The target is a RelE/StbE replicon stabilization toxin from Euryarchaeota. The site is a stretch of beta sheet, including a strand edge, together with the helices beside it.

Target sequence: MSYEVYMLPKAKKKLDKFPDSHRIKQKLEELENFPNVRNVVRISENIYRMRIGDYRALFKVYEETSVIVVVNVDVRGRIYKGL

Starting minibinder sequence: MSRMREIAIVLLEVISEDEELLKELKELVKKGKAMEIAEMFHPVGKEMTPEEERKAAEEMLKIYQELLQ

Computed backbone of the complex, before any changes:
């Protein structure tokens, strides 16, 4: 069973501007294996955070449809700004 | 229900939590901007040819025209 992973426009725009964008994208691909994925913690009901070096990714899990939506990517300390 | 329609519904639910994104989607649907709608759906880990991207974008536009009428 695997998840399909999508990014919201603002998350993609931020990702593309980071110098580490390729590495971050490769780590986000691992979310296809959710919940069998490292460096993930649950924040609330269906909201999770993934640690990627000095970056964090915030994502929502829709278990019934096997869809994950990455809603933000940013450096540590800024990930919740603008929610 | 098709898989693309299931995905479209989830994405609409998430986008609806952001008034500016929802407004942008509605404007793009009204204008028939299929590729711009597809750019709001950034799949991770998928590789698609330009033709596959265009066909998926046209299908997604049709779905949102139905969902948002």
């Amino acid at each position: 069973m695997s998840y399909e992973v999508y990014m919201l426009p603002k998350a993609k725009k931020k990702l593309d501007k980071f110098p580490d964008s390729h590495r971050i994208k490769q780590k986000l691909e691992e979310l296809e294996n959710f919940p069998n994925v490292r460096n993930v913690v649950r924040i609330s009901e269906n909201i999770y955070r993934m640690r990627i070096g000095d970056y964090r990714a915030l994502f929502k899990v829709y278990e019934e449809t096997s869809v994950i939506v990455v809603v933000n990517v940013d450096v540590r300390g800024r990930i919740y700004k603008g929610l | 229900m098709s898989r693309m329609r299931e995905i479209a519904i989830v994405l609409l639910e998430v986008i609806s939590e952001d008034e500016e994104l929802l407004k942008e989607l509605k404007e793009l649907v009204k204008k028939g901007k299929a590729m711009e709608i597809a750019e709001m759906f950034h799949p991770v880990g998928k590789e698609m040819t330009p033709e596959e991207e265009r066909k998926a974008a046209e299908e997604m536009l049709k779905i949102y025209q139905e969902l948002l009428q």

Every structure and outcome here is computed, and none comes from a laboratory measurement.

At the start, the binder's first helix lays I7, V10, L11 and V14 across target Y6, L8, Y62, T65, V67 and V69. In a binder loop, H42 and V44 form backbone hydrogen bonds with target M7 and V5. Each mutant is made from the best design so far, the incumbent, and compared with it. All substitutions are in the binder.

What does E13->I + F41->W do?

Prediction: The pair is computed to be highly unfavorable, so the starting design stays. Binder position 13 gives up a slight contact with target Y62, while the bulkier ring at 41 only grazes target Y6 and M7. These small changes do not explain so large a setback.

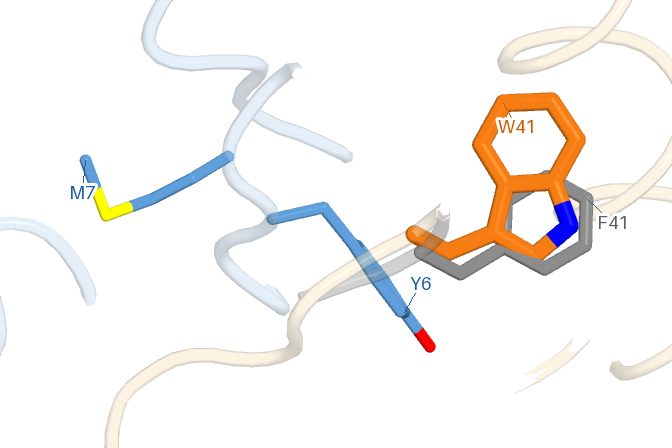
F41->W beside target Y6 and M7, with the old side chain gray, the new one orange and target residues blue. Each close-up shows one of several predicted models, with close polar atoms joined by dashes; the text counts only contacts that most of the models share.

How does V44->R fare in the loop?

Prediction: It is predicted to diminish binding sharply and is dropped. Arginine forms a salt bridge with target E29 but loses valine's packing against target M7 and L28 and its backbone bond to V5. Target M7 also switches backbone partners, from binder H42 to F41, suggesting that the long, charged side chain disturbs the strand pairing.

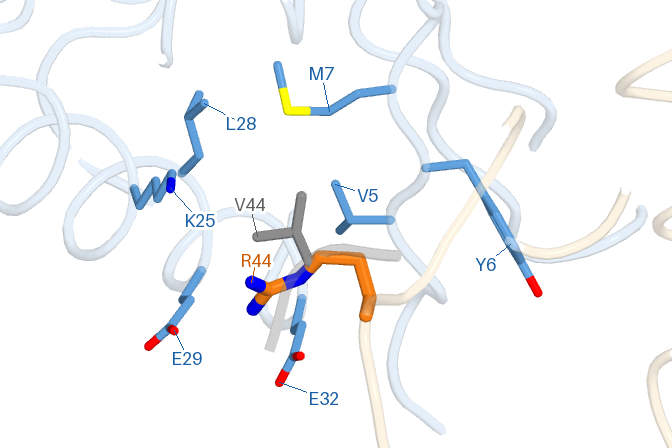
V44->R among target V5, M7, L28 and E29.

What follows from E6->Q in the first helix?

Prediction: This substitution is predicted to be advantageous, and the mutant becomes the incumbent. Glutamate has no lasting target contact, whereas glutamine brushes target T65. Removing a negative charge may help, but so light a contact leaves the cause uncertain.

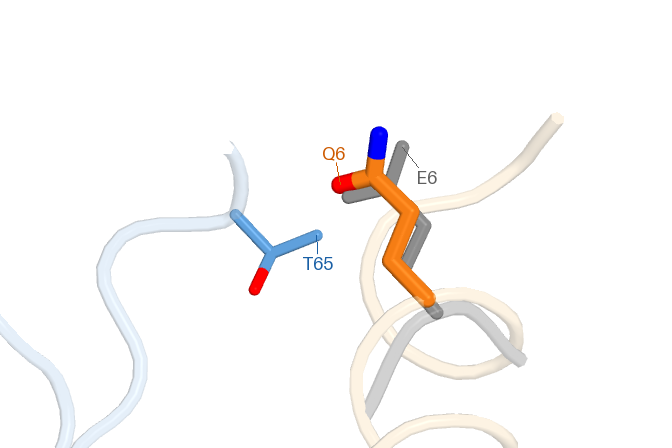
E6->Q next to target T65.

What is the effect of I7->N + E13->V + F41->L?

Prediction: The set is predicted to be severely damaging and is discarded. Binder N7 hydrogen-bonds to target E4 and Y6 and packs against Y6 and V67. Binder V13 loses the light touch on target Y62, and L41 remains marginal. Burying a polar amide may cost more than its bonds repay, though no substitution is tested alone.

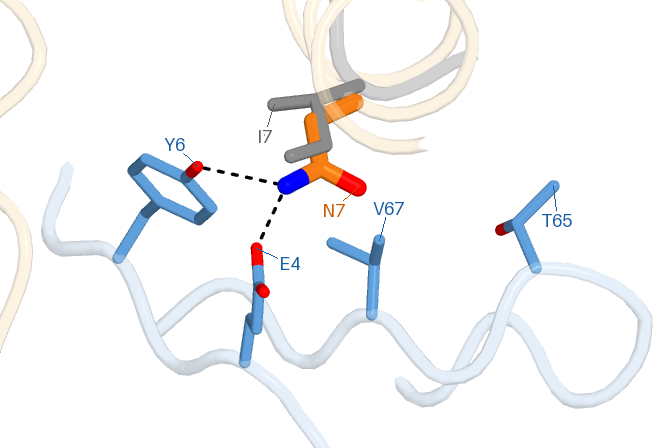
I7->N with target E4, Y6, T65 and V67.

How does M40->L + M48->L compare?

Prediction: The pair is predicted to be tolerated, without displacing the incumbent. Binder M40, in the third helix, skims target M7, L8 and P9, while leucine settles against P9 with no evident net gain. Loop position 48 has no stable target contact either way.

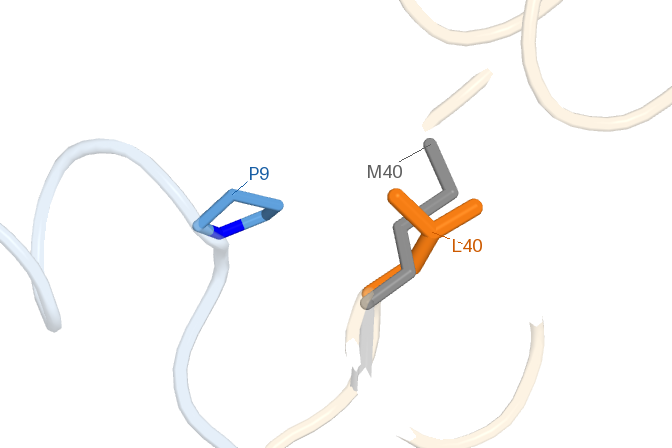
M40->L beside target P9.

What happens with E13->V + M40->I?

Prediction: Binding is predicted to diminish, and the incumbent holds. Binder V13 grazes target Y62 much as glutamate does, and I40 rests on target P9. Both new residues are beta-branched and sit in helices, which they may destabilize.

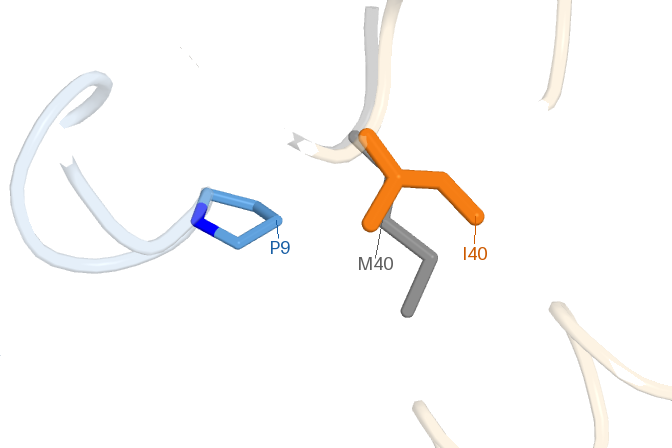
M40->I beside target P9.

Where does V14->L + P43->R lead?

Prediction: This mutant is computed to be very unfavorable and is rejected. It cannot be placed reliably on the target. In the incumbent, V14 nestles among target L8, Y62 and V69, and P43 lies against target Y6. Leucine may crowd that space, or losing proline may loosen the loop.

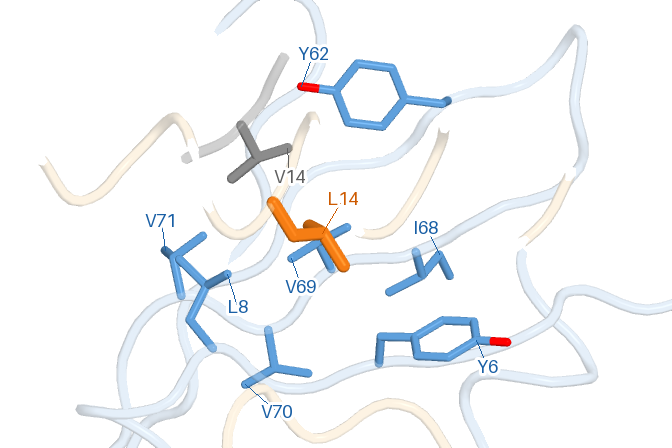
V14->L overlaid on the incumbent's pose, near target L8, Y62 and V69.

What comes of I7->V + E39->G?

Prediction: Together they are predicted to boost binding, and both are carried forward. The smaller valine keeps its packing against target Y6, while binder position 39, in the third helix, has no stable target contact before or after. Binder D18 loses its salt bridge to target K10, so the contacts do not account for the gain.

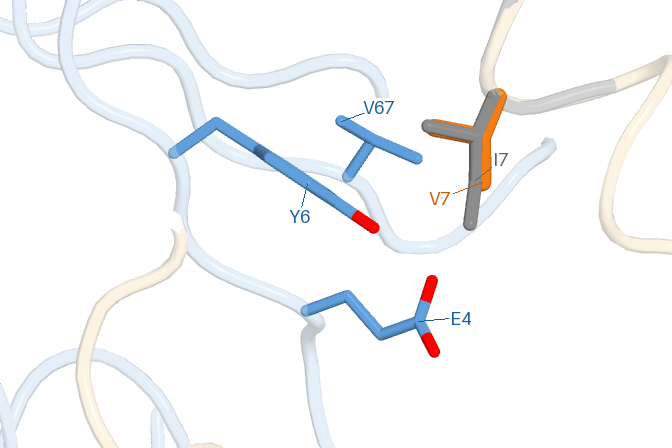
I7->V with target E4, Y6 and V67.

How does the design respond to Q6->E + M40->F + Y64->F?

Prediction: The combination is computed to be neutral and is not adopted. Binder E6 no longer brushes target T65, F40 packs against target P9, and position 64 stays off the interface. Elsewhere, binder L11 trades target Y6 for V69, binder L21 trades target P9 for K10, and binder D18 regains its salt bridge, while H42 loses packing on target M7. These shifts may cancel out.

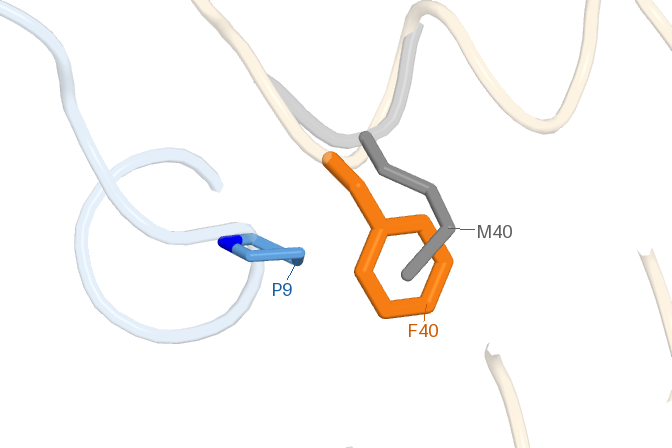
M40->F beside target P9.

What does F41->I do by itself?

Prediction: It is predicted to be tolerated, and the incumbent stands. Isoleucine packs against target Y6, where phenylalanine only skims Y6 and M7. Binder L11 also reaches target V69 and binder D18 pairs with target K10, so added contacts need not mean a better design.

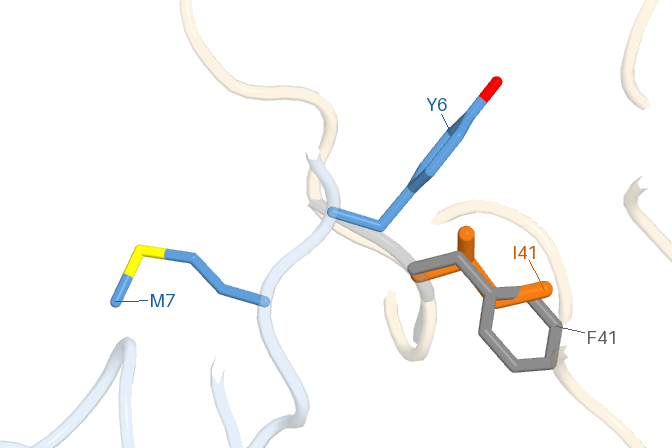
F41->I near target Y6 and M7.

What about R3->S + P43->M + V44->R?

Prediction: The trio is predicted to be very damaging and is set aside. No dependable bound arrangement emerges. Serine cannot reproduce binder R3's salt bridge to target E4, and the loop loses the proline on target Y6 and the valine against target V5, M7 and L28. V44->R is harmful alone, so it may explain much of this.

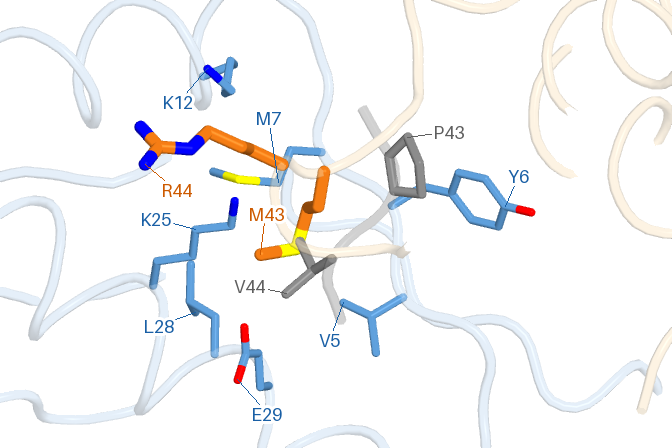
V44->R + P43->M overlaid on the incumbent's pose, near target V5, Y6, M7 and L28.

How does V7->H turn out?

Prediction: Histidine is computed to be unfavorable, so valine stays. The ring contacts target E4, Y6 and V67 and hydrogen-bonds to Y6. However, binder R3 loses its salt bridge to target E4 and its bonds to the backbone of target T65 and S66. The larger polar residue appears to gain contacts at its neighbor's expense.

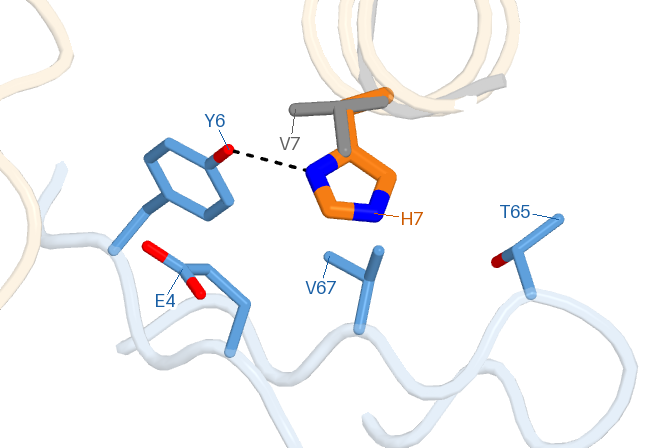
V7->H with target E4, Y6, T65 and V67.

What results from L28->A + E53->Y + E66->L?

Prediction: The set is computed to be favorable and gives the new incumbent. None of these binder positions, in the second and fourth helices, holds a target contact before or after. Elsewhere, binder L11 gains target V69, binder L21 gains target L8, and binder D18 again bridges to target K10. Any benefit is probably indirect and cannot be assigned to one substitution.

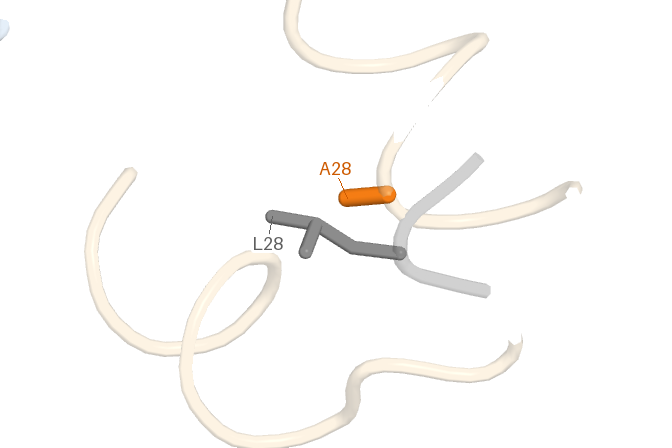
Binder L28->A, with no target residue near enough to show.

What changes with L61->M + Y64->F?

Prediction: The pair is predicted to be damaging and is not kept. Both fourth-helix positions remain off the interface, yet binder H42 loses its packing on target P9 as binder E13 gains packing on target Y62. Altered packing within the binder is a possible cause.

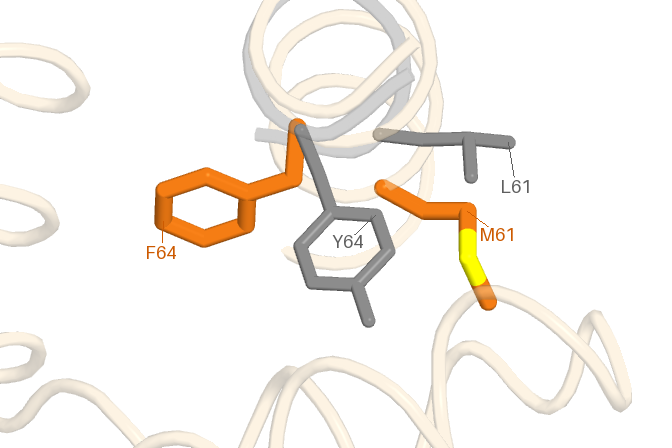
Binder L61->M + Y64->F, with no target residue near enough to show.

How does I37->V + M40->L perform?

Prediction: Binding is predicted to diminish greatly, leaving the incumbent in place. Binder position 37 has no lasting target contact, and L40 skims target M7 and P9 as methionine does. Binder D18 and L21 lose their contacts with target K10 and L8, respectively. Since M40->L is tolerated in an earlier mutant, suspicion falls on the shorter side chain at 37, though the backgrounds differ.

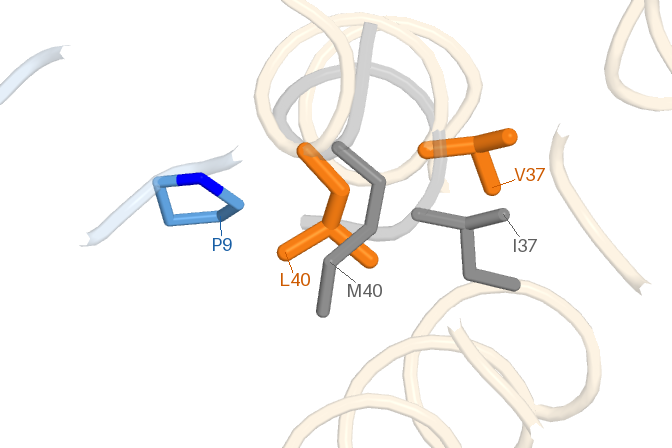
M40->L + I37->V, shown with target P9.

What is the outcome of V10->F + G39->Y?

Prediction: This mutant is computed to be strongly unfavorable and is dropped, with no trustworthy placement on the target. In the incumbent, V10 fits against target Y62, T65 and V67, and G39 lies just within reach of target P9. An aromatic ring may be too large at either position.

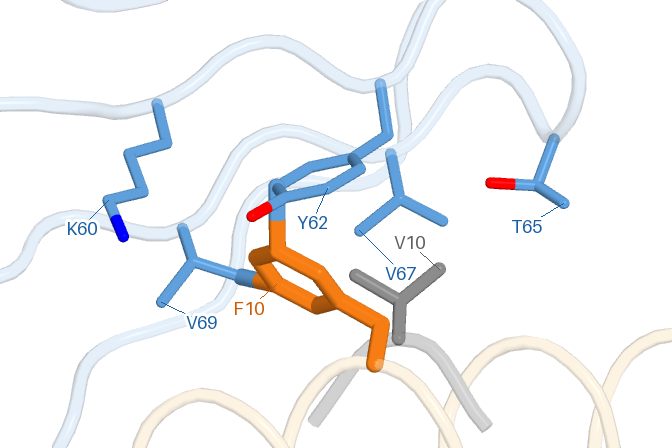
V10->F among target K60, Y62, T65, V67 and V69.

The best design overall carries E6->Q + I7->V + L28->A + E39->G + E53->Y + E66->L. It is computed to be far more favorable than the start, and its interface is modelled with confidence.

Final sequence: MSRMRQVAIVLLEVISEDEELLKELKEAVKKGKAMEIAGMFHPVGKEMTPEEYRKAAEEMLKIYQLLLQ

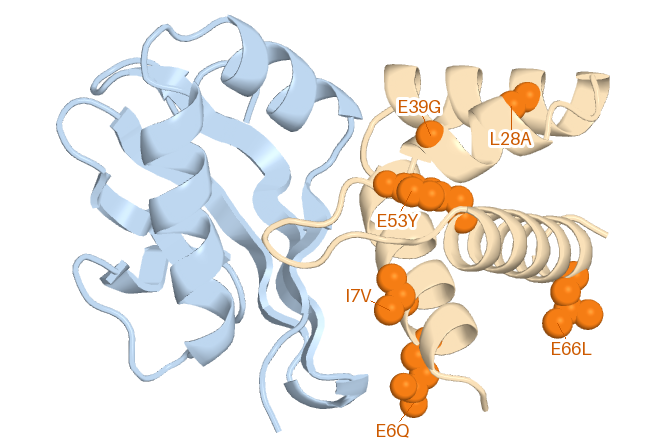
The final complex, with the target pale blue, the binder pale orange and side chains that differ from the start as orange spheres.

For this target, the predictions favor a binder helix with compact hydrophobic side chains: V7, V10, L11 and V14 cover the patch around target Y6 and Y62, while binder L21 covers target L8 and P9. They also favor a loop that pairs with the target's strand edge through the backbones of H42 and V44, with P43 on target Y6 and a small nonpolar side chain at 44. Around the rim, binder R3 and K46 meet target E4, and binder E17 and D18 meet target K60 and K10, although none of these charges is tested alone.

The predictions argue against arginine at binder position 44 and histidine at 7. More tentatively, because the substitutions come in groups, they discourage asparagine at 7, larger residues at 10 and 14, and replacing P43. Positions away from the interface can matter in either direction, and a new hydrogen bond or salt bridge appears to be a poor trade when it disrupts existing packing or backbone pairing.